The target is a tail protein from unclassified Queuovirinae, possibly a single domain of it.

Target sequence: MLTTDEVNDIVNTTLVKCVPKGTPIVFKNIPYTPDANTPYLKMSLFLGETYAITIGPEGHEQTDGFVQVEIRTPLGSGTSFQNATLDKLRKAFKIGTDLSPVADHVIKIKSQQRSTGGQTTQSDYTRGAVEDNWDVNFFTAMIYIREPKQ

Starting minibinder: NLHFLPFADGSDEDFDRLFEQFVQRFRKEQKNAKSAEEEQRIFRRLMREMLREYMERNPDDAEFSFSQ

Co-folded model of the target and the binder:
Amino acid sequence: MLTTDEVNDIVNTTLVKCVPKGTPIVFKNIPYTPDANTPYLKMSLFLGETYAITIGPEGHEQTDGFVQVEIRTPLGSGTSFQNATLDKLRKAFKIGTDLSPVADHVIKIKSQQRSTGGQTTQSDYTRGAVEDNWDVNFFTAMIYIREPKQ
Amino acid sequence: NLHFLPFADGSDEDFDRLFEQFVQRFRKEQKNAKSAEEEQRIFRRLMREMLREYMERNPDDAEFSFSQ
């Protein structure tokens, strides 16, 4: 059975492939003071209840989940980093893709949503007491985790 | 099979529309969450509501084990 930490690590490994080397990826509940001139990502993973897939001979459990990625760039730095990162996330989290490297364990993408055209910075400024000079776009993906019953 | 959890096809206008609504509602409600635990409760409630609405609109796609 994949642990929450293992699922986080797999998702993080996928995210690292979507940005230039050295781009910070911040996780929920980790204090971070951003460099005012450096784009960064903020990642959150949400996992729902685990339930049995018990009709028929399958013998598996499933957990539904949700990945939320904030793409944060300094205000006034243009849209190039935002757009390039959203395009890479769209490919890496393409519907039907299995993120899991572990045999007999699946982390698949059900659906995705991305925002384009820029977001106001005020939507995120109050959450983490972070400097309010950021342009923020969101990428979200619904995932499911399927694995043999324990 | 688990058609409702669209790993088989991935193209479903009803699901995509409901997921978009879920994302919008979740983003609004999570801003007011006071803790990670409250965020998780909001997520679970909204996801259940989305999946229930999908099953009501697509009764032939309902999961057998979802009620557990």
């Amino acid at each position: 059975m994949l642990t929450t930490d293992e699922v986080n690590d797999i998702v993080n490994t996928t995210l690292v492939k979507c940005v230039p080397k050295g781009t910070p990826i911040v996780f929920k509940n980790i204090p971070y003071t951003p460099d005012a001139n450096t784009p960064y990502l903020k990642m959150s993973l949400f996992l729902g209840e685990t339930y049995a897939i018990t009709i028929g001979p399958e013998g598996h459990e499933q957990t539904d989940g949700f990945v939320q990625v904030e793409i944060r760039t300094p205000l006034g730095s243009g849209t190039s980093f935002q757009n390039a990162t959203l395009d890479k996330l769209r490919k890496a989290f393409k519907i039907g893709t299995d993120l899991s490297p572990v045999a007999d364990h699946v982390i698949k993408i059900k659906s995705q949503q991305r925002s384009t055209g820029g977001q106001t910075t005020q939507s995120d400024y109050t959450r983490g007491a972070v400097e309010d000079n950021w342009d923020v776009n969101f990428f979200t993906a619904m995932i499911y985790i399927r694995e043999p019953k324990q | 099979n688990l058609h409702f959890l669209p790993f088989a096809d991935g193209s479903d206008e009803d699901f995509d529309r409901l997921f978009e609504q879920f994302v919008q509602r979740f983003r609004k409600e999570q801003k007011n969450a006071k803790s990670a635990e409250e965020e998780q409760r909001i997520f679970r409630r909204l996801m259940r509501e989305m999946l229930r609405e999908y099953m009501e609109r697509n009764p032939d796609d309902a999961e057998f084990s979802f009620s557990q």

None of these binders was made or assayed, so all structures and effects on binding are computed predictions.

L2R+F15L+R27L+R48Y was predicted to diminish binding sharply. Binder L2 had no steady contact, but F15 had rested on target K110, S111 and M142, R27 had lain against target F138, and R48 had formed a salt bridge with target E49. The variant could not be placed reliably, no single mutation could be blamed, and the starting design remained the incumbent.

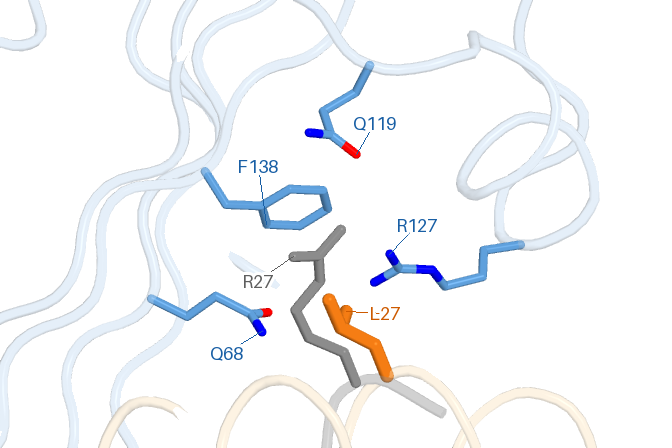
R27L overlaid on the earlier pose near target Q68, Q119, R127 and F138, with the old side chain gray, the new one orange and target residues blue. Dashes in these pictures mark polar contacts in a single prediction; some don't hold up in repeat predictions, and the text doesn't count them.

F15H was also expected to hurt badly, and was dropped. With this helix 1 residue changed, the binder had no dependable pose. Histidine is more polar than phenylalanine and probably made a poor partner for target M142 and the aliphatic stem of K110.

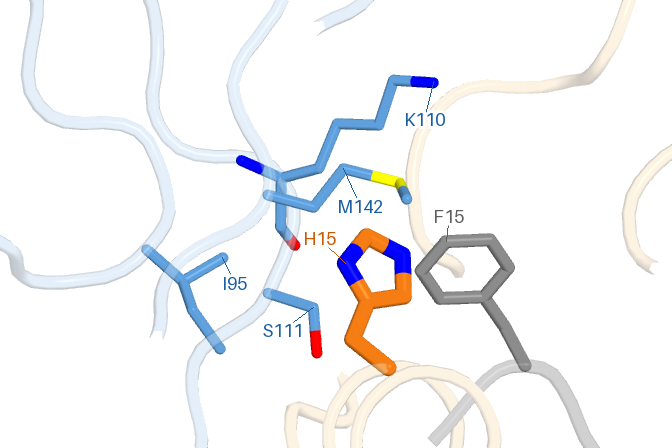
F15H overlaid on the earlier pose near target I95, K110, S111 and M142.

K34R was predicted to boost binding and became the incumbent. Neither side chain at this loop position touched the target steadily. The pose shifted, however, and binder D9 gained a salt bridge to target K108 and a hydrogen bond to Y144. Any benefit seemed indirect, and the contacts did not reveal how the mutation caused it.

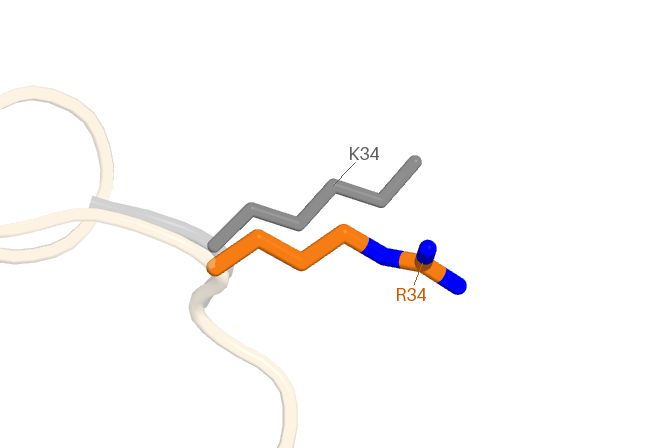
K34R, with no target residue close enough to draw.

E20R+F26D+F66W was expected to hurt severely and was discarded. Binder E20 had touched target Q113, and binder F26 had sat against target F46 and F66, while the binder's own F66 had no steady contact. No reliable pose emerged. Putting aspartate against aromatic rings was a plausible cause, though it was not tested alone.

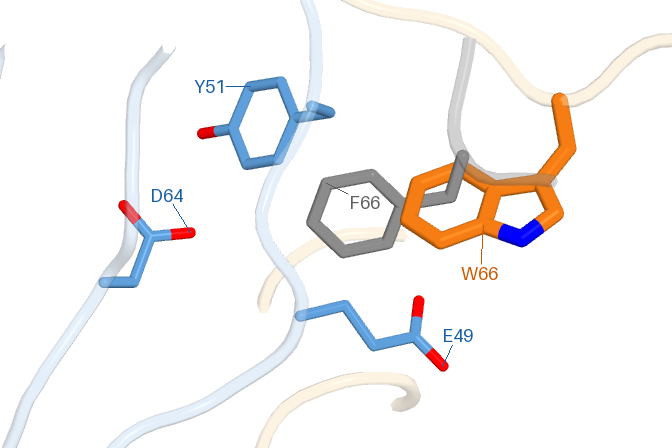
Binder F66W overlaid on the earlier pose near target E49, Y51 and D64.

F7W was expected to help and was carried forward. In this binder loop, phenylalanine had contacted target D64, K110, M142 and Y144, whereas tryptophan settled on K110 and M142. The broader ring may have covered them better, but the contacts alone did not explain the gain.

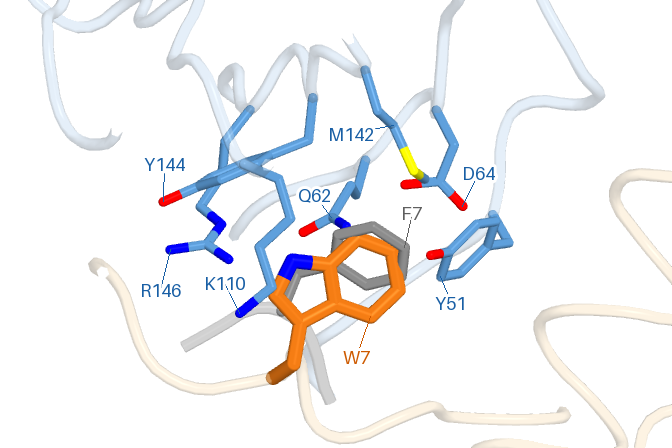
F7W beside target Y51, Q62, D64, K110, M142, Y144 and R146.

F4Y+L5V+R27Q+M47F was predicted to boost binding, making it the new incumbent. Binder Q27 stayed against target F138 and added hydrogen bonds to Q68 and S115, polar partners suited to an amide. In helix 2, F47 kept methionine's contact with target M142 and also reached D64. Y4 still lay on target Y51, and V5 grazed Q62. Elsewhere, binder A36 met target Y125 and binder M50 left M142. The credit could not be divided among the mutations.

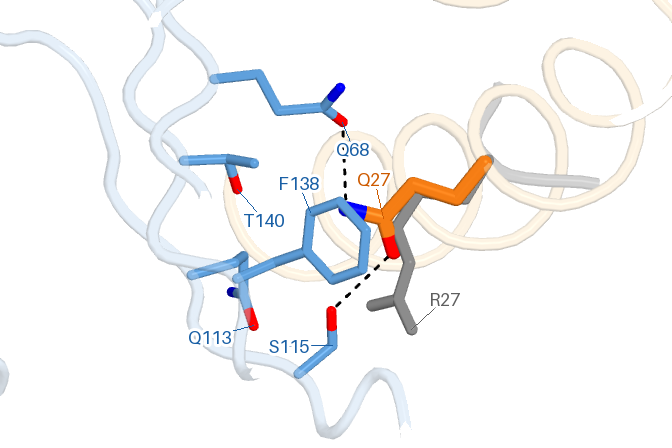
R27Q beside target Q68, Q113, S115, F138 and T140.

F43M was predicted to diminish binding greatly and was not kept. The helix 2 phenylalanine had nestled against target F46, L47 and F66, and methionine no longer reached L47. Hydrogen bonds from binder Q27 to target Q68 and from binder Q40 to the L47 backbone also disappeared. A flexible chain apparently could not replace a rigid ring on this aromatic patch.

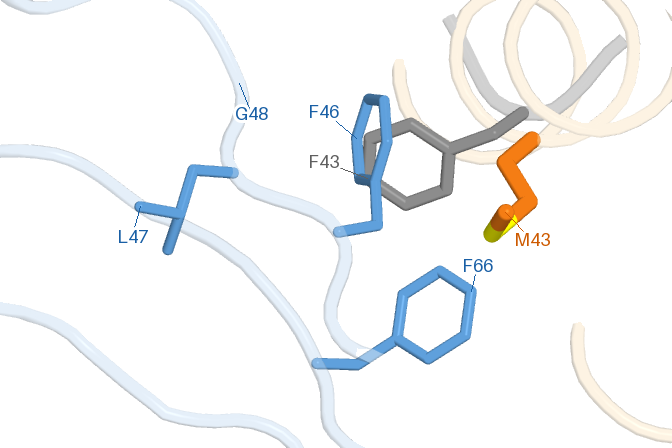
F43M beside target F46, L47, G48 and F66.

Y4L+K31M+A36V was expected to hurt, so the incumbent stood. In binder strand 1, tyrosine had lain on target Y51, but leucine only brushed I53. Position 31 moved from target S123 to T121, and position 36 stayed on Y125. Losing the aromatic pairing may have mattered, although the other mutations could have contributed.

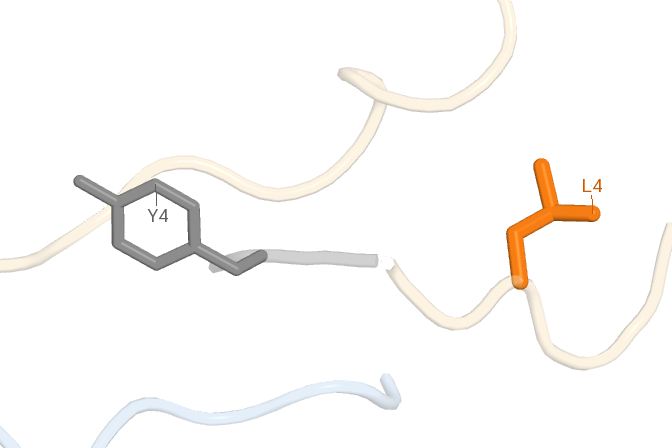
Y4L with the old binder overlaid on the new pose and no target residue close enough to draw.

A8P left predicted binding about the same and was not adopted. The loop's backbone hydrogen bond to target K110 survived, presumably through the carbonyl, since proline has no amide hydrogen. Nearby, gains and losses may have cancelled: binder P6 reached target Y51, for example, while binder D9 lost its salt bridge to K108.

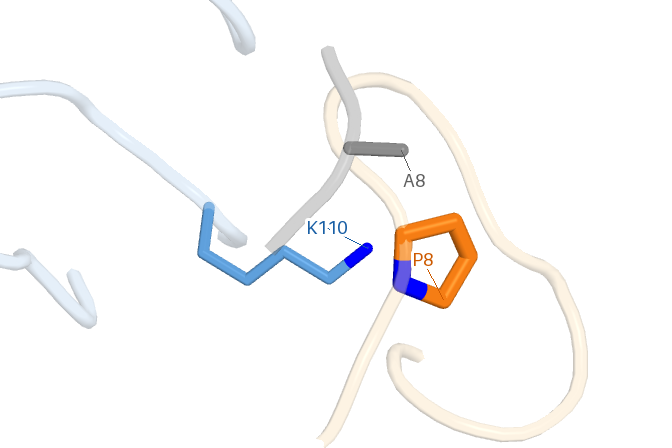
A8P beside target K110.

F15E was expected to hurt heavily and was rejected. Glutamate formed a salt bridge with target K110 but gave up the packing on K110, S111 and M142. Binder Y4 also left target Y51, and W7 lost its contact with Y144 and its hydrogen bond to D64. As with histidine, the result suggested that position 15 needed a nonpolar side chain.

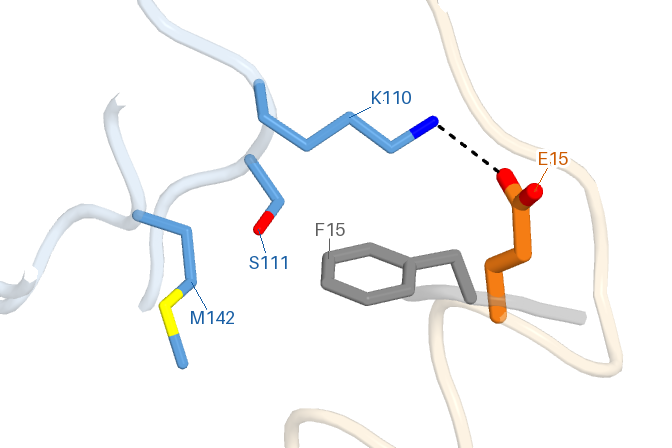
F15E beside target K110, S111 and M142.

W7F+S11P+E20K+K31R made no appreciable difference to predicted binding, and the incumbent stayed. Binder F7 still covered target K110, M142 and Y144. It lacked the hydrogen bond that tryptophan by then made to D64, but its backbone bonded to R146. Position 11 still skimmed target I95, position 20 remained on Q113, and R31 only grazed T121 and S123. Either ring seemed workable at position 7 in this company.

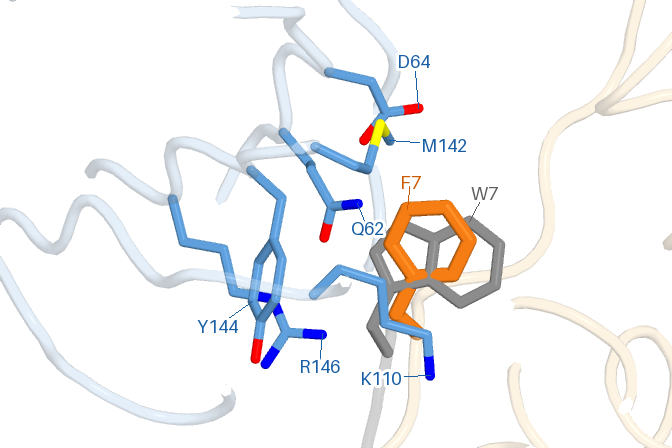
W7F beside target Q62, D64, K110, M142, Y144 and R146.

E39D was predicted to be roughly neutral and was set aside. The shorter acid in binder helix 2 preserved the salt bridge to target K28 and the contacts with F46 and Y125, although hydrogen bonds to target K110 and S115 lapsed elsewhere. Side-chain length appeared to matter little here.

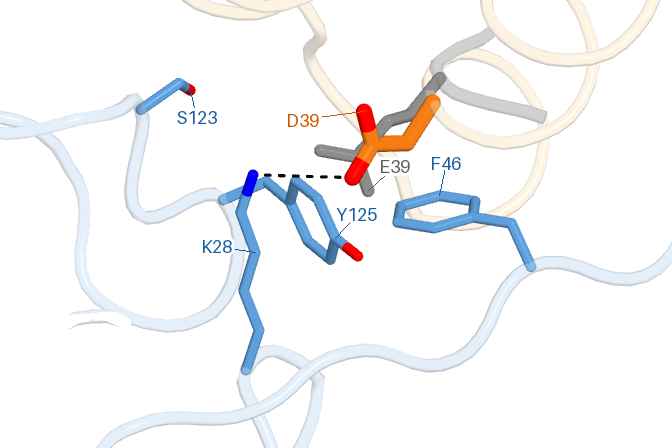
E39D beside target K28, F46, S123 and Y125.

F15L+R52E+F66Y was predicted to boost binding and took over as the incumbent. Binder L15 left target S111 but held on to K110 and M142, consistent with a need for hydrophobic rather than specifically aromatic character. Binder positions 52 and 66 had no steady contact before or after, while L2 newly reached target Y51. The source of the gain was unresolved, but leucine's acceptance suggested that F15L alone had not sunk the first variant.

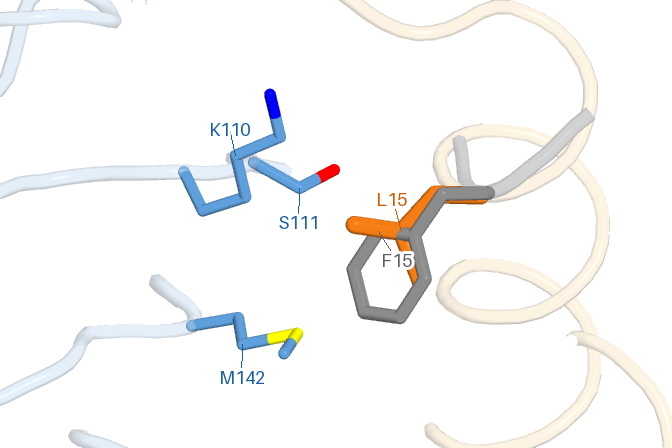
F15L beside target K110, S111 and M142.

A8S+Q30F+E39I+R44M was expected to hurt greatly and was abandoned. Binder A8 had bonded through its backbone to target K110, Q30 had hydrogen-bonded to target Q68, and E39 and R44 had formed salt bridges with target K28 and E49, respectively. The variant found no trustworthy pose, perhaps because nonpolar side chains could not maintain those polar pairings.

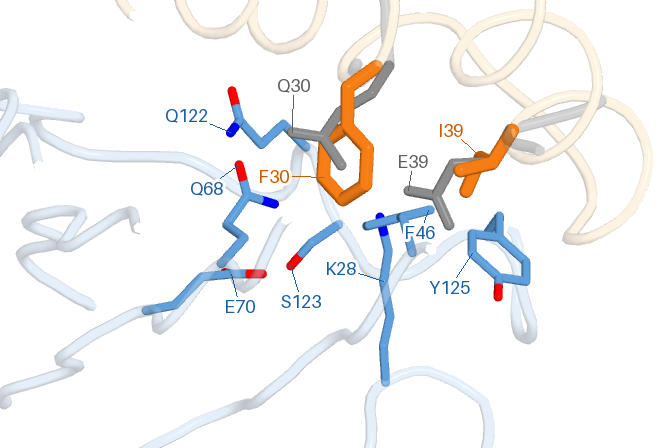
E39I and Q30F overlaid on the earlier pose near target K28, F46, Q68, E70, Q122, S123 and Y125.

F19M+R48M+S65L was predicted to diminish binding substantially and was not retained. From helix 1, binder F19 had spanned target F66, S111, Q112, Q113, T140, A141 and M142, whereas methionine touched only K110 and S111. M48 lost the salt bridge to target E49, and L65, in strand 2, lost both the contact with Y51 and the hydrogen bond to the A52 backbone. Any of these losses could have been costly.

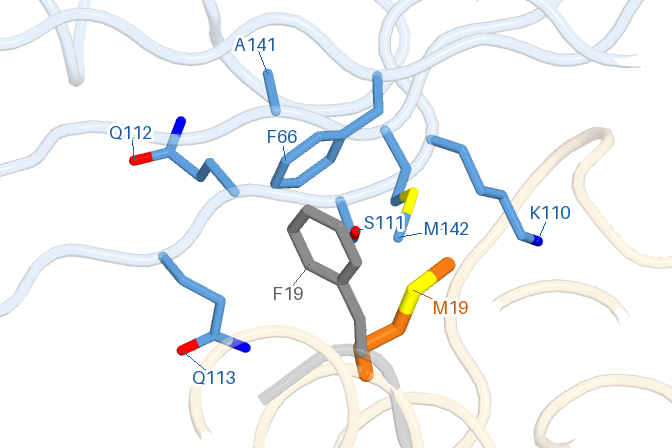
F19M beside target F66, K110, S111, Q112, Q113, A141 and M142.

A8P, tried on the newer incumbent, was expected to hurt and was again left out. The backbone bond to target K110 persisted and binder P6 met target I53. However, binder Y4 lost its packing and hydrogen bond with I53, and V5 lost its backbone bond to target Q62. Proline seemed to rearrange the neighbouring segment in both designs, at a cost that depended on the surrounding sequence.

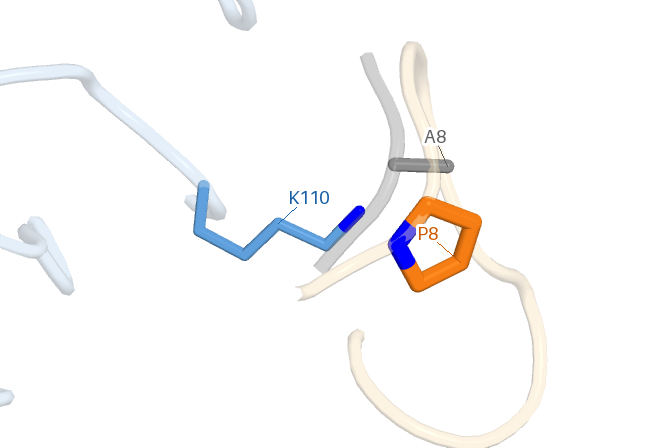
A8P beside target K110.

P6D left predicted binding essentially unchanged and was not taken up. Proline in this binder loop had only brushed target Q62 and R146. Aspartate formed a salt bridge with R146, and binder Y66 gained a backbone hydrogen bond with target A52. The cost of desolvating the charges or loosening the loop may have offset these additions.

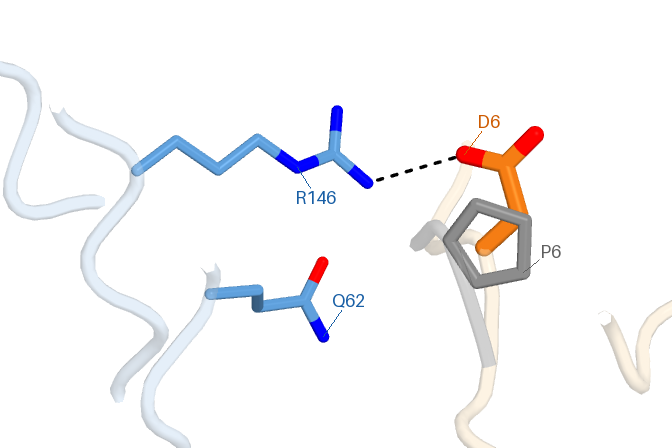
P6D beside target Q62 and R146.

The best design overall carried F4Y+L5V+F7W+F15L+R27Q+K34R+M47F+R52E+F66Y. It had a confidently modelled interface and was predicted to bind far better than the start.

Final minibinder: NLHYVPWADGSDEDLDRLFEQFVQRFQKEQKNARSAEEEQRIFRRLFREMLEEYMERNPDDAEFSYSQ

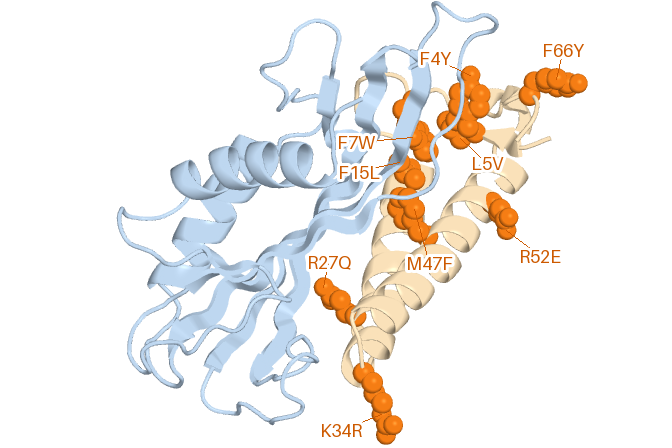
The final complex, with the target pale blue, the binder pale orange and side chains that differ from the start as orange spheres.

Against this target, the predictions favored a hydrophobic core over target F46, L47, F66 and M142, supplied by binder F19, F22, V23, F26, F43 and F47. The case for phenylalanine was clearest at position 43, while 19 and 26 were changed only in combinations. Near target K110 and M142, the predictions favored phenylalanine or leucine at binder position 15 and an aromatic residue, preferably tryptophan, at 7. An aromatic residue at binder position 4 appeared to suit target Y51.

Around that core, the favored designs kept polar partners: binder Q27 and Q30 for target Q68, D9 for target K108, an acid at 39 for target K28, and R44 and R48 for target E49. The predictions argued against polar side chains at binder position 15, methionine at 43, proline at 8 and replacing several polar contacts at once. A new salt bridge did not by itself improve predicted binding, least of all when it displaced hydrophobic packing.